Researcher: How does an antibody grip a surface where charged side chains, which favor water, lie among leucines and prolines, which favor burial? That is the problem at this site on NAD kinase (nadK) from Syntrophomonas wolfei subsp. wolfei.

The target sequence is: MKIILVNNRFKENTEKKAQEIAGQLSALNVEVIIDNGLDEPYAGTVDFIMVLGGDGTMLRAARRYGQRAIPVLGVNMGTVGFLSNIEINELAEYLPLILREEYSLEARMMLEVAVFQQQSLLTRVFCLNELLLRSNSPRMLSFALEISGQKLEPYRGDGLIVSTTTGSTAYSLSAGGPIADPQLDAFIVTPVASHIINKRPLVVSPEREISLHLLEEREAIIGIDGQIKMDFGAENRVLIKRAPHPLLMVNLKAKPFFTSIDRSLQRQ

The starting antibody Fv is: VH: QVQLVQSGAEVKKPGSSVKVSCKASGGTFSSYAIHWVRQAPGQGLEWMGVIIPILGTADYNQRFKGRVTITADESTSTAYMELSSLRSEDTAVYYCARGHTYKYSSGYFDYWGQGTLVTVSS VL: DIVMTQTPLSLSVTPGQPASISCRSSQSLLHSSGFNYLHWYLQKPGQSPQLLIYYGSNRASGVPDRFSGSGSGTDFTLKISRVEAEDVGVYYCMQALQTPLTFGQGTKLEIK

A model of the two together, with the target as the first chain:
Amino acid sequence: MKIILVNNRFKENTEKKAQEIAGQLSALNVEVIIDNGLDEPYAGTVDFIMVLGGDGTMLRAARRYGQRAIPVLGVNMGTVGFLSNIEINELAEYLPLILREEYSLEARMMLEVAVFQQQSLLTRVFCLNELLLRSNSPRMLSFALEISGQKLEPYRGDGLIVSTTTGSTAYSLSAGGPIADPQLDAFIVTPVASHIINKRPLVVSPEREISLHLLEEREAIIGIDGQIKMDFGAENRVLIKRAPHPLLMVNLKAKPFFTSIDRSLQRQ
Amino acid sequence: QVQLVQSGAEVKKPGSSVKVSCKASGGTFSSYAIHWVRQAPGQGLEWMGVIIPILGTADYNQRFKGRVTITADESTSTAYMELSSLRSEDTAVYYCARGHTYKYSSGYFDYWGQGTLVTVSS
Amino acid sequence: DIVMTQTPLSLSVTPGQPASISCRSSQSLLHSSGFNYLHWYLQKPGQSPQLLIYYGSNRASGVPDRFSGSGSGTDFTLKISRVEAEDVGVYYCMQALQTPLTFGQGTKLEIK
Repeated sequence: MKIILVNNRFKENTEKKAQEIAGQLSALNVEVIIDNGLDEPYAGTVDFIMVLGGDGTMLRAARRYGQRAIPVLGVNMGTVGFLSNIEINELAEYLPLILREEYSLEARMMLEVAVFQQQSLLTRVFCLNELLLRSNSPRMLSFALEISGQKLEPYRGDGLIVSTTTGSTAYSLSAGGPIADPQLDAFIVTPVASHIINKRPLVVSPEREISLHLLEEREAIIGIDGQIKMDFGAENRVLIKRAPHPLLMVNLKAKPFFTSIDRSLQRQ
Repeated sequence: QVQLVQSGAEVKKPGSSVKVSCKASGGTFSSYAIHWVRQAPGQGLEWMGVIIPILGTADYNQRFKGRVTITADESTSTAYMELSSLRSEDTAVYYCARGHTYKYSSGYFDYWGQGTLVTVSS
Repeated sequence: DIVMTQTPLSLSVTPGQPASISCRSSQSLLHSSGFNYLHWYLQKPGQSPQLLIYYGSNRASGVPDRFSGSGSGTDFTLKISRVEAEDVGVYYCMQALQTPLTFGQGTKLEIK
């Protein structure tokens, strides 16, 4: 059995713990690949991904591996978030179930984000929470939103968030978007500081295609999961679709979303 | 408690098609593989194929050469098996069974439907 | 395809006596994970099959401890230490290493 162990190198306790866990797994004849974020994603075949840390580490794992249909387990190492399933001190208890593949999966919709310059594809990325379009200057943006070829009235304001239901508790929430059940597939389109009174958050079918482009020359940024930034200008457009594959989250221990929501938000 | 409930017995003529349903309750539907197994009268068990609802993908026993189609509807927690170009040799009890994992293989069948008798007579 | 061969195809056993059923695969069922992808099912008269043993030797929930599985690779054995009237039915082994999944021919157990 081969496992990717994902950690955050910049948190000292997670690096030492990742080495300890890798040793324990190796003693059980499990091959371990450590991904601390510095090297390219592991390209070989693996059976399982174990994420040691909080939601931010899970977001990186999802971007790197989420399109590969590999089970991903969130292991909490401190602060409880929305994406961990078990605690680090429970790992030995659940490891036999992991090795026998005796667990269920929960699908989480991901976004496919394609950024163009004129007609040319510049980059394609996947994300679990959201795409953020925002101004990179003191000036407001004026931009167009199209949903499956249907042009909405122009937007004016600081920007726009296109979120998954999983991302509904992240930046979308701070900008006034709803909390959504992560078992639903949907886009949540949330304006950021809109100067247009009738621009409310939209909940949109996952079968739709979302397009954004600027209507004036302005300095803007595309943000991905709050972790990746790309410059965005008047020559650019972005297309957003449901990604081909969901993130496959491992469920070993029941973690009711609704009964835990206040606790998880308070600890952020 | 997980339960698999299948549609009722059917009598069909040669050359026609049959579609058997398998409704899951008492557990998570989409995260487990749903297998189809048939048993001709007085015979053993024969694996027909599998669907993984969370991935929307299926795999088939090539013995049926494209006559079998397995689908799932997550909104109703129901899997379907359709067998076309029926022959008298297709007379059997058809079972659905839940694999304990999301994969096509490696799993054991922890829950079985009650079976659906399909009779093909000319 | 992996061929599964069961022996015997029929057993007649006096109540209280042991029974043993052999299952042989045409290739090793030992996966690189260290698990054997071999499972046993019992089909009682007029019923759907039910899981008895998974991964060669693990008893399913609710299965009495008189049932045991052993073996590895290509040769597997199901044992019943003391046969009871409720054990009547057809026993099947199944390989789950690769598709198509395949069953043995079945072993019919009867009580004298």

Modeller: Every structure and binding outcome here comes from prediction, with nothing measured. Numbering runs sequentially along each chain. Each variant is compared with the reference, the best design so far. Initially that is the starting Fv, which has no reliable placement on the target.

Researcher: What does heavy-chain Y102W+Y104S in CDR-H3 do, together with light-chain Y55L in CDR-L2?

Modeller: It scores just as poorly as the reference. Enlarging one aromatic side chain and removing two others leaves the placement uncertain, so there are no contacts to interpret.

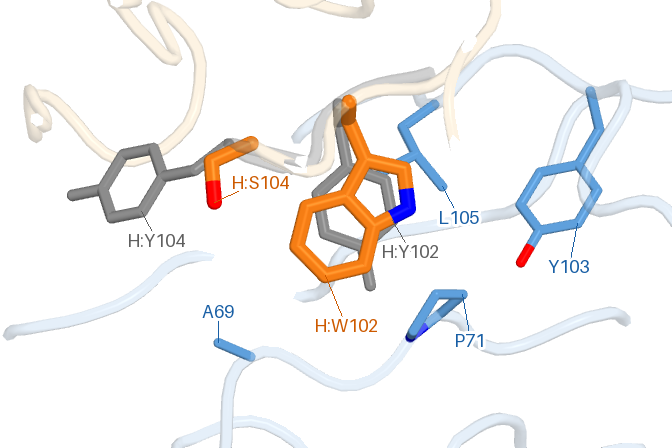
Heavy-chain Y102W+Y104S is shown with old side chains in gray, new ones in orange, and target A69, P71, Y103 and L105 in blue. In every panel, a dashed line is a polar contact in that particular model; a bond that most other predictions lack is treated as absent in the text.

Researcher: And heavy-chain T28Y+Y104T with light-chain Y55L?

Modeller: There is no predicted change. This combination, which adds a ring to CDR-H1, also finds no dependable docking position.

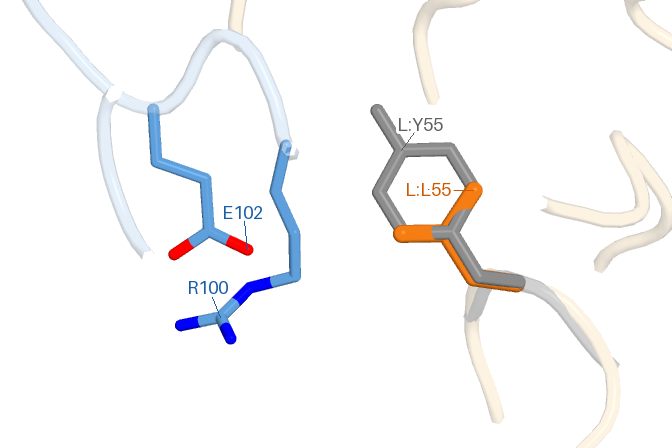
Light-chain Y55L is shown with target R100 and E102.

Researcher: What about heavy-chain Y104T with light-chain Y55L+Q98Y?

Modeller: It scores level with the reference. The added tyrosine now sits in CDR-L3, and the complex remains unresolved.

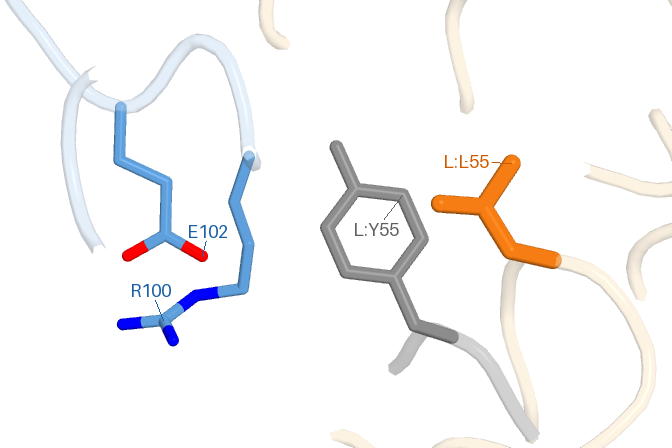
Light-chain Y55L appears beside target R100 and E102.

Researcher: And heavy-chain Y104T with light-chain Y55L+Q98R?

Modeller: Again, neither a predicted gain nor a loss. With a positive charge in CDR-L3 the placement is still unclear, and the starting Fv remains the reference.

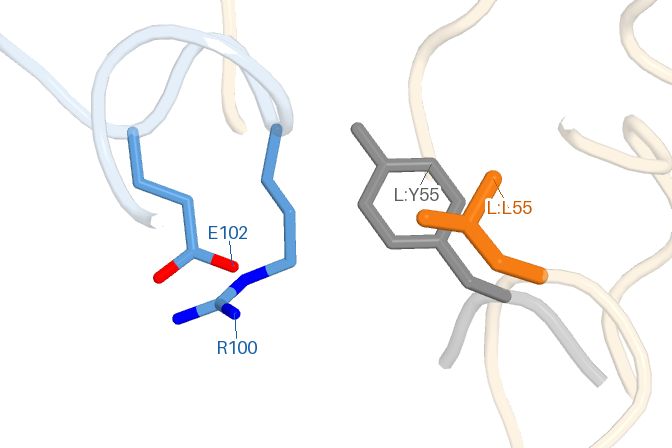
Target R100 and E102 are drawn with light-chain Y55L.

Researcher: How does heavy-chain Y104T fare with light-chain Y55R?

Modeller: It scores above the reference and replaces it. Light-chain R55 lies against target R100 and hydrogen-bonds to its backbone, where a carbonyl can accept a bond despite the like charges of the side chains. Heavy-chain T104 makes no consistent contact. The arginine may help settle the complex, but neither replacement is tested alone.

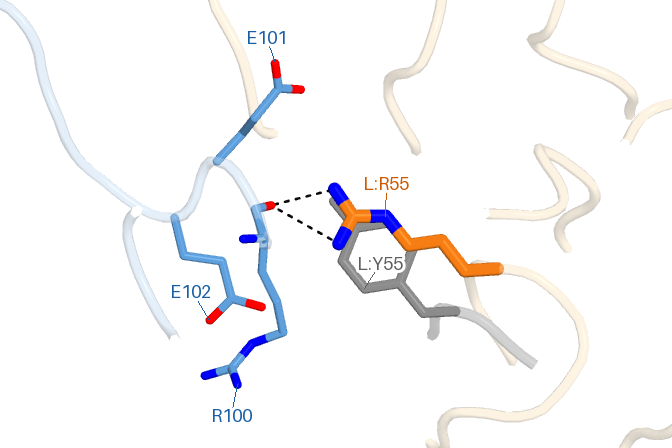
Light-chain Y55R is shown with target R100, E101 and E102.

Researcher: What comes of heavy-chain Y102W+S106H with light-chain S33I+N36T+R55L?

Modeller: A predicted gain, and all five carry forward. Heavy-chain W102 keeps the tyrosine's packing against target P71 and L105, adding packing and a hydrogen bond with target Y103. Heavy-chain H106 hydrogen-bonds to target E101, which serine only grazed.

In CDR-L1, light-chain I33 rests on target M1 and V30, where serine hardly reached M1. Light-chain position 36 stays out of steady contact, and light-chain L55 still meets target R100 but gives up the backbone bond. Elsewhere, heavy-chain H100 bonds to that backbone and touches target E102, heavy-chain K103 forms a salt bridge with target D47, and heavy-chain L55 leaves target A69. Broader nonpolar cover and new polar pairings plausibly share the credit.

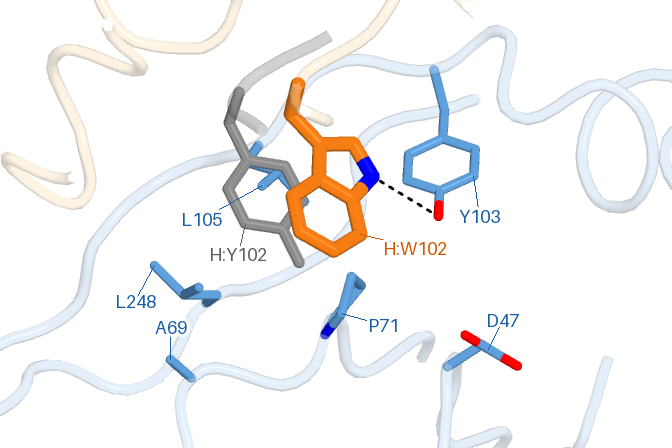
Heavy-chain Y102W is shown among target residues including P71, Y103 and L105.

Researcher: What about heavy-chain S31H with light-chain T36N?

Modeller: It scores slightly below the reference and is dropped. In CDR-H1, histidine preserves serine's packing on target S104 and L105 and its bond to the L105 backbone, and adds a bond to S104. Light-chain position 36 has no lasting contact either way, but the bridge from heavy-chain K103 to target D47 disappears, perhaps offsetting the extra bond.

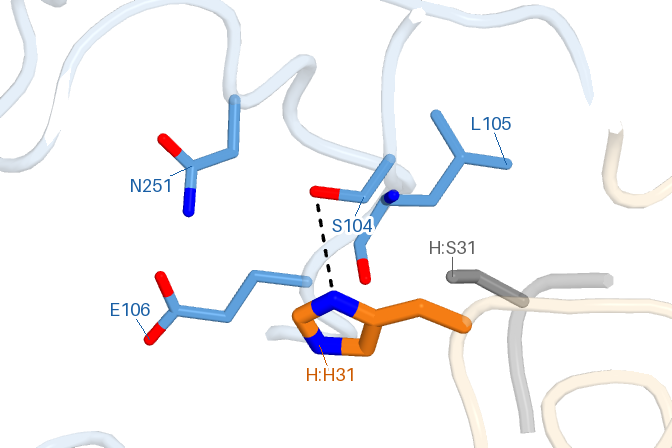
Heavy-chain S31H appears with target S104, L105, E106 and N251.

Researcher: And light-chain F35Y+T36N?

Modeller: A slight predicted gain makes this the reference. Tyrosine covers target L99 and R100 as phenylalanine did, light-chain N36 makes no steady contact, and heavy-chain K103 again loses its bridge to target D47. These contacts do not explain the gain.

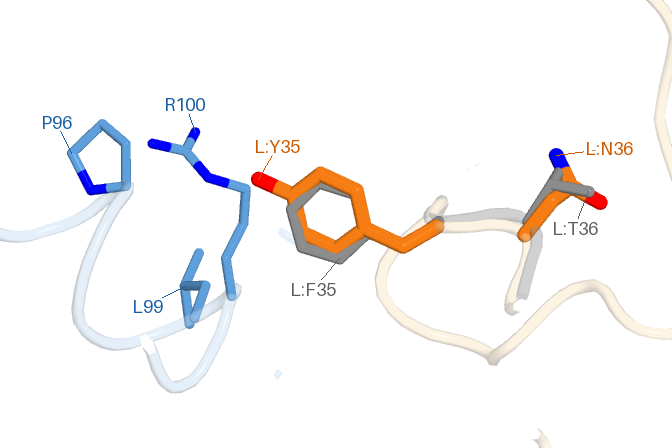
Light-chain F35Y+T36N is shown with target P96, L99 and R100.

Researcher: How does light-chain Y35F+N58E compare?

Modeller: It scores above the reference, and both replacements are kept. Either ring lies against target L99 and R100, while neither residue at light-chain position 58, in CDR-L2, holds a steady contact. Longer-range attraction between the glutamate and target R100 is possible, but no direct contact accounts for the result.

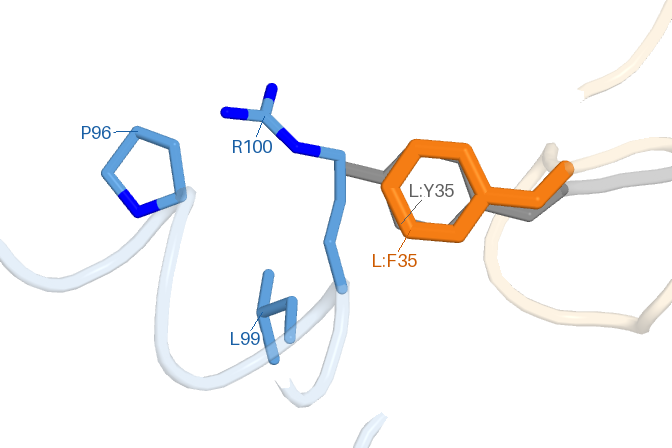
Light-chain Y35F appears with target P96, L99 and R100.

Researcher: What does heavy-chain K103N do alone?

Modeller: It gives a predicted loss, so lysine stays. In this reference the lysine packs against target E101 and forms a salt bridge with it, whereas the shorter, neutral asparagine offers only a hydrogen bond. Heavy-chain T101 picks up packing and a backbone bond with target E101, while heavy-chain S31 loses its packing on target S104. The likely lesson is that neutral bonds cannot substitute for this charge pair.

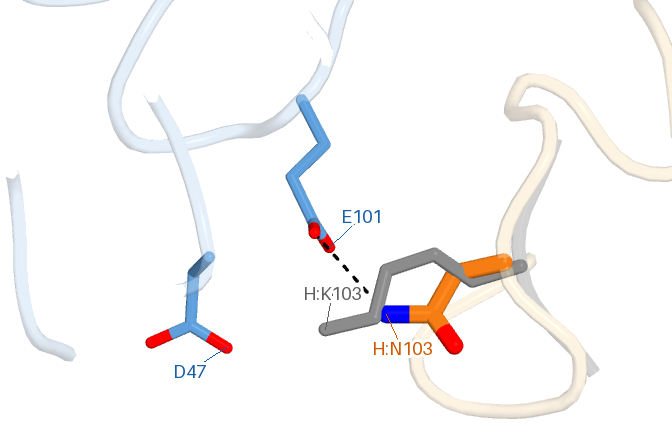
Heavy-chain K103N is shown with target D47 and E101.

Researcher: And heavy-chain W102Y with light-chain E58N?

Modeller: It probably scores below the reference, which stands. Tyrosine touches target P71 and L105, as tryptophan does, and also target Y103, which tryptophan no longer reaches in this reference. Light-chain position 58 has no stable partner in either form. The contacts offer no clear cause, and either reversal could be responsible.

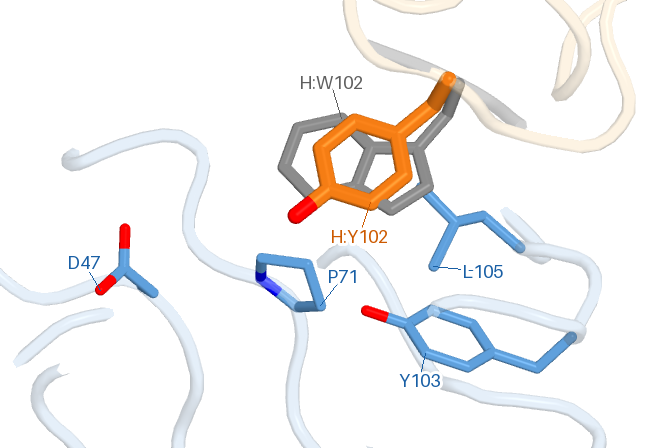
Heavy-chain W102Y appears with target D47, P71, Y103 and L105.

Researcher: What happens with heavy-chain V50G and light-chain H31R+F35L?

Modeller: The predicted gain is large, and this becomes the reference. Light-chain H31 only brushed target M1; the longer, positive arginine packs against it and forms a salt bridge with target D47. Light-chain L35 retains the ring's contact with target R100 but lets go of L99. Heavy-chain position 50, in CDR-H2, has no regular contact before or after.

Elsewhere, light-chain E58 now bridges to target R100, light-chain S32 gains a bond to the backbone of target N29, and heavy-chain H106 settles against target E101, although heavy-chain S31 loses packing on target L105. The arginine is the most visible explanation, but the two smaller side chains may also let the loops reseat.

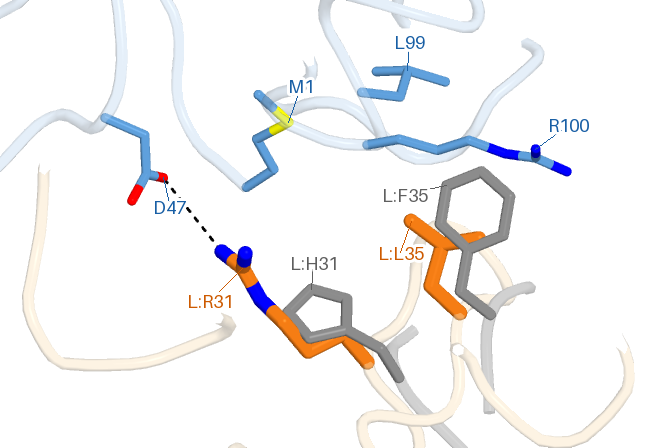
Light-chain H31R+F35L is shown with target M1, D47, L99 and R100.

Researcher: What about heavy-chain G56S with light-chain S32D?

Modeller: It scores about the same and is not adopted. Heavy-chain position 56 in CDR-H2 gains no steady contact. Light-chain D32 exchanges serine's bonds with target N29 for one to the backbone of target M1, and light-chain E58 loses its bridge to target R100, with little net effect.

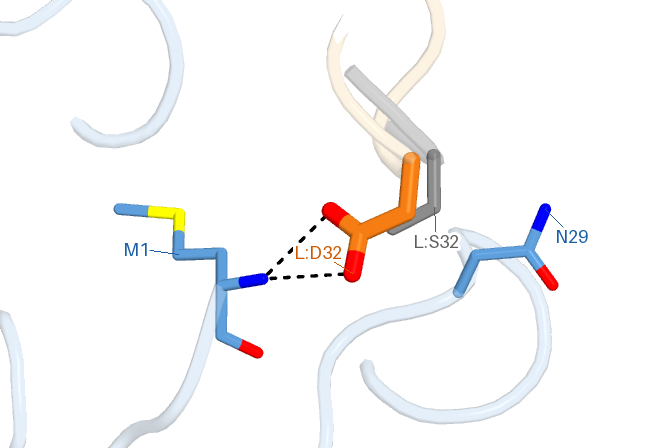
Light-chain S32D appears with target M1 and N29.

Researcher: And light-chain E58D?

Modeller: The prediction is essentially unchanged, so glutamate stays. The shorter aspartate loses packing against target R100 but keeps the salt bridge, suggesting that side-chain length matters little here.

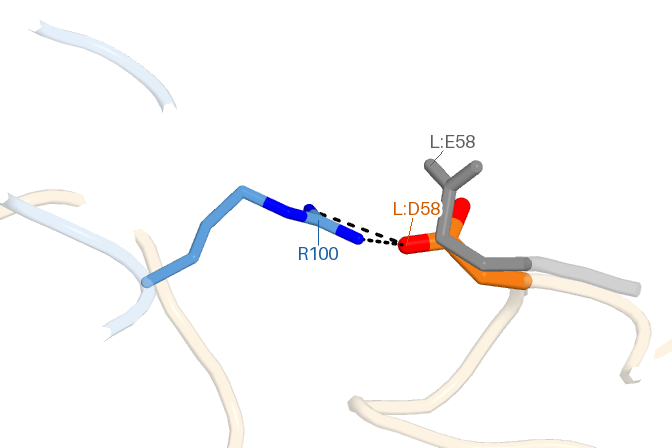
Light-chain E58D is shown with target R100.

Researcher: What does light-chain S32D do by itself?

Modeller: It scores roughly level, and serine is retained. The residue's own backbone still bonds to target N29, while its other bond moves from the backbone of N29 to that of target M1. Heavy-chain L55 slips off target L248. Either small polar residue seems acceptable.

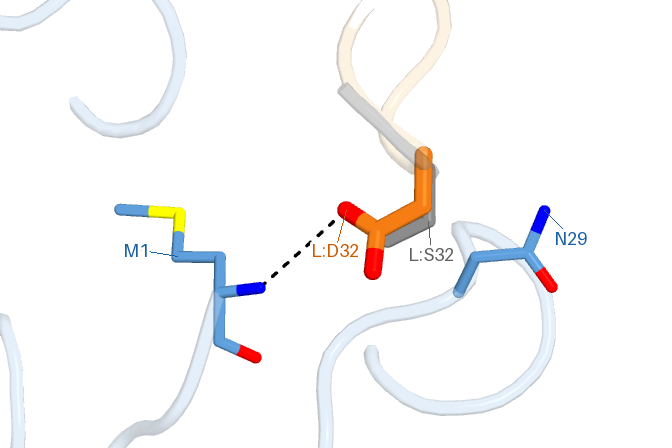
Target M1 and N29 are drawn with light-chain S32D.

Researcher: And light-chain L55F?

Modeller: It scores slightly above the reference and is kept. Both side chains lie against target R100. A flat ring may cover arginine a little better than branched leucine does, though no new partner appears. The starting Fv has tyrosine here and no reliable placement, so a ring alone is not enough.

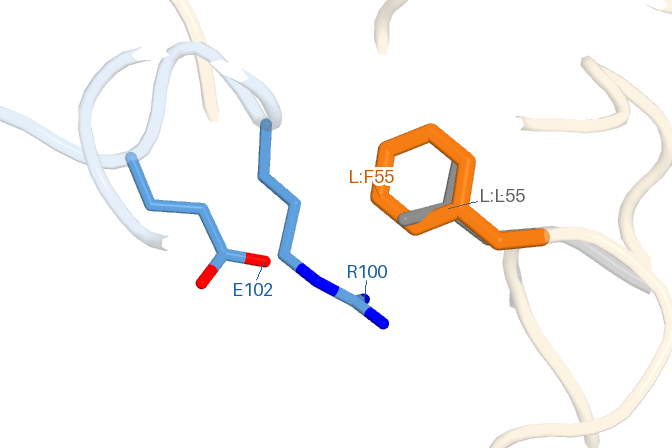
Light-chain L55F is shown with target R100 and E102.

Researcher: Which design is best overall?

Modeller: That variant, which scores far above the start and has a confidently predicted interface. It carries heavy-chain V50G+Y102W+Y104T+S106H and light-chain H31R+S33I+F35L+Y55F+N58E.

Its sequence is: VH: QVQLVQSGAEVKKPGSSVKVSCKASGGTFSSYAIHWVRQAPGQGLEWMGGIIPILGTADYNQRFKGRVTITADESTSTAYMELSSLRSEDTAVYYCARGHTWKTSHGYFDYWGQGTLVTVSS VL: DIVMTQTPLSLSVTPGQPASISCRSSQSLLRSIGLNYLHWYLQKPGQSPQLLIYFGSERASGVPDRFSGSGSGTDFTLKISRVEAEDVGVYYCMQALQTPLTFGQGTKLEIK

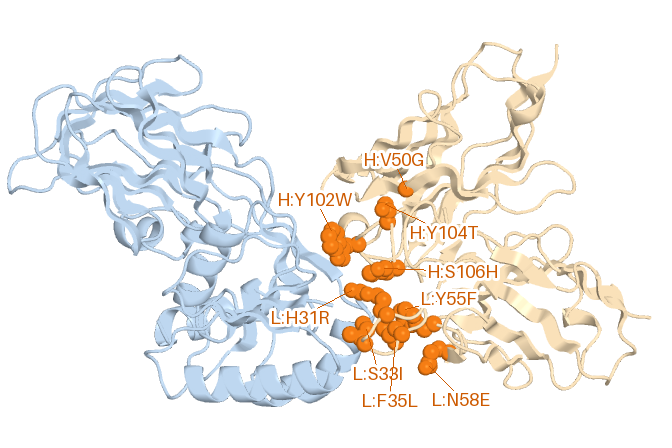
The whole complex shows the target in pale blue, the binder in pale orange, and side chains that differ from the start as orange spheres.

Researcher: So what does this target want from a binder?

Modeller: The predictions favor nonpolar cover from the heavy chain: W102 on target P71 and L105, I54 on target L105, A107 and L248, and L55 on target A69 and L248. Beside that patch they favor a positive charge and hydrogen-bond donors, with heavy-chain K103 and H106 meeting target E101, and heavy-chain Y108 meeting target E102. Heavy-chain S31, H100 and T101 bond to the target backbone at L105, R100 and E101, respectively.

On the light chain, the favored arrangement surrounds target R100 with nonpolar L35 and F55 and either acid at position 58. Light-chain R31 pairs with target D47 and joins light-chain I33 against target M1, while a small polar residue at light-chain position 32 bonds to nearby backbone. Several of these choices arrive in groups, so their separate worth is uncertain.

The predictions argue against trading the charge of heavy-chain K103 for a neutral amide, and against assuming that an added contact means a gain, since the variant with an extra hydrogen bond at heavy-chain position 31 scores slightly below its reference.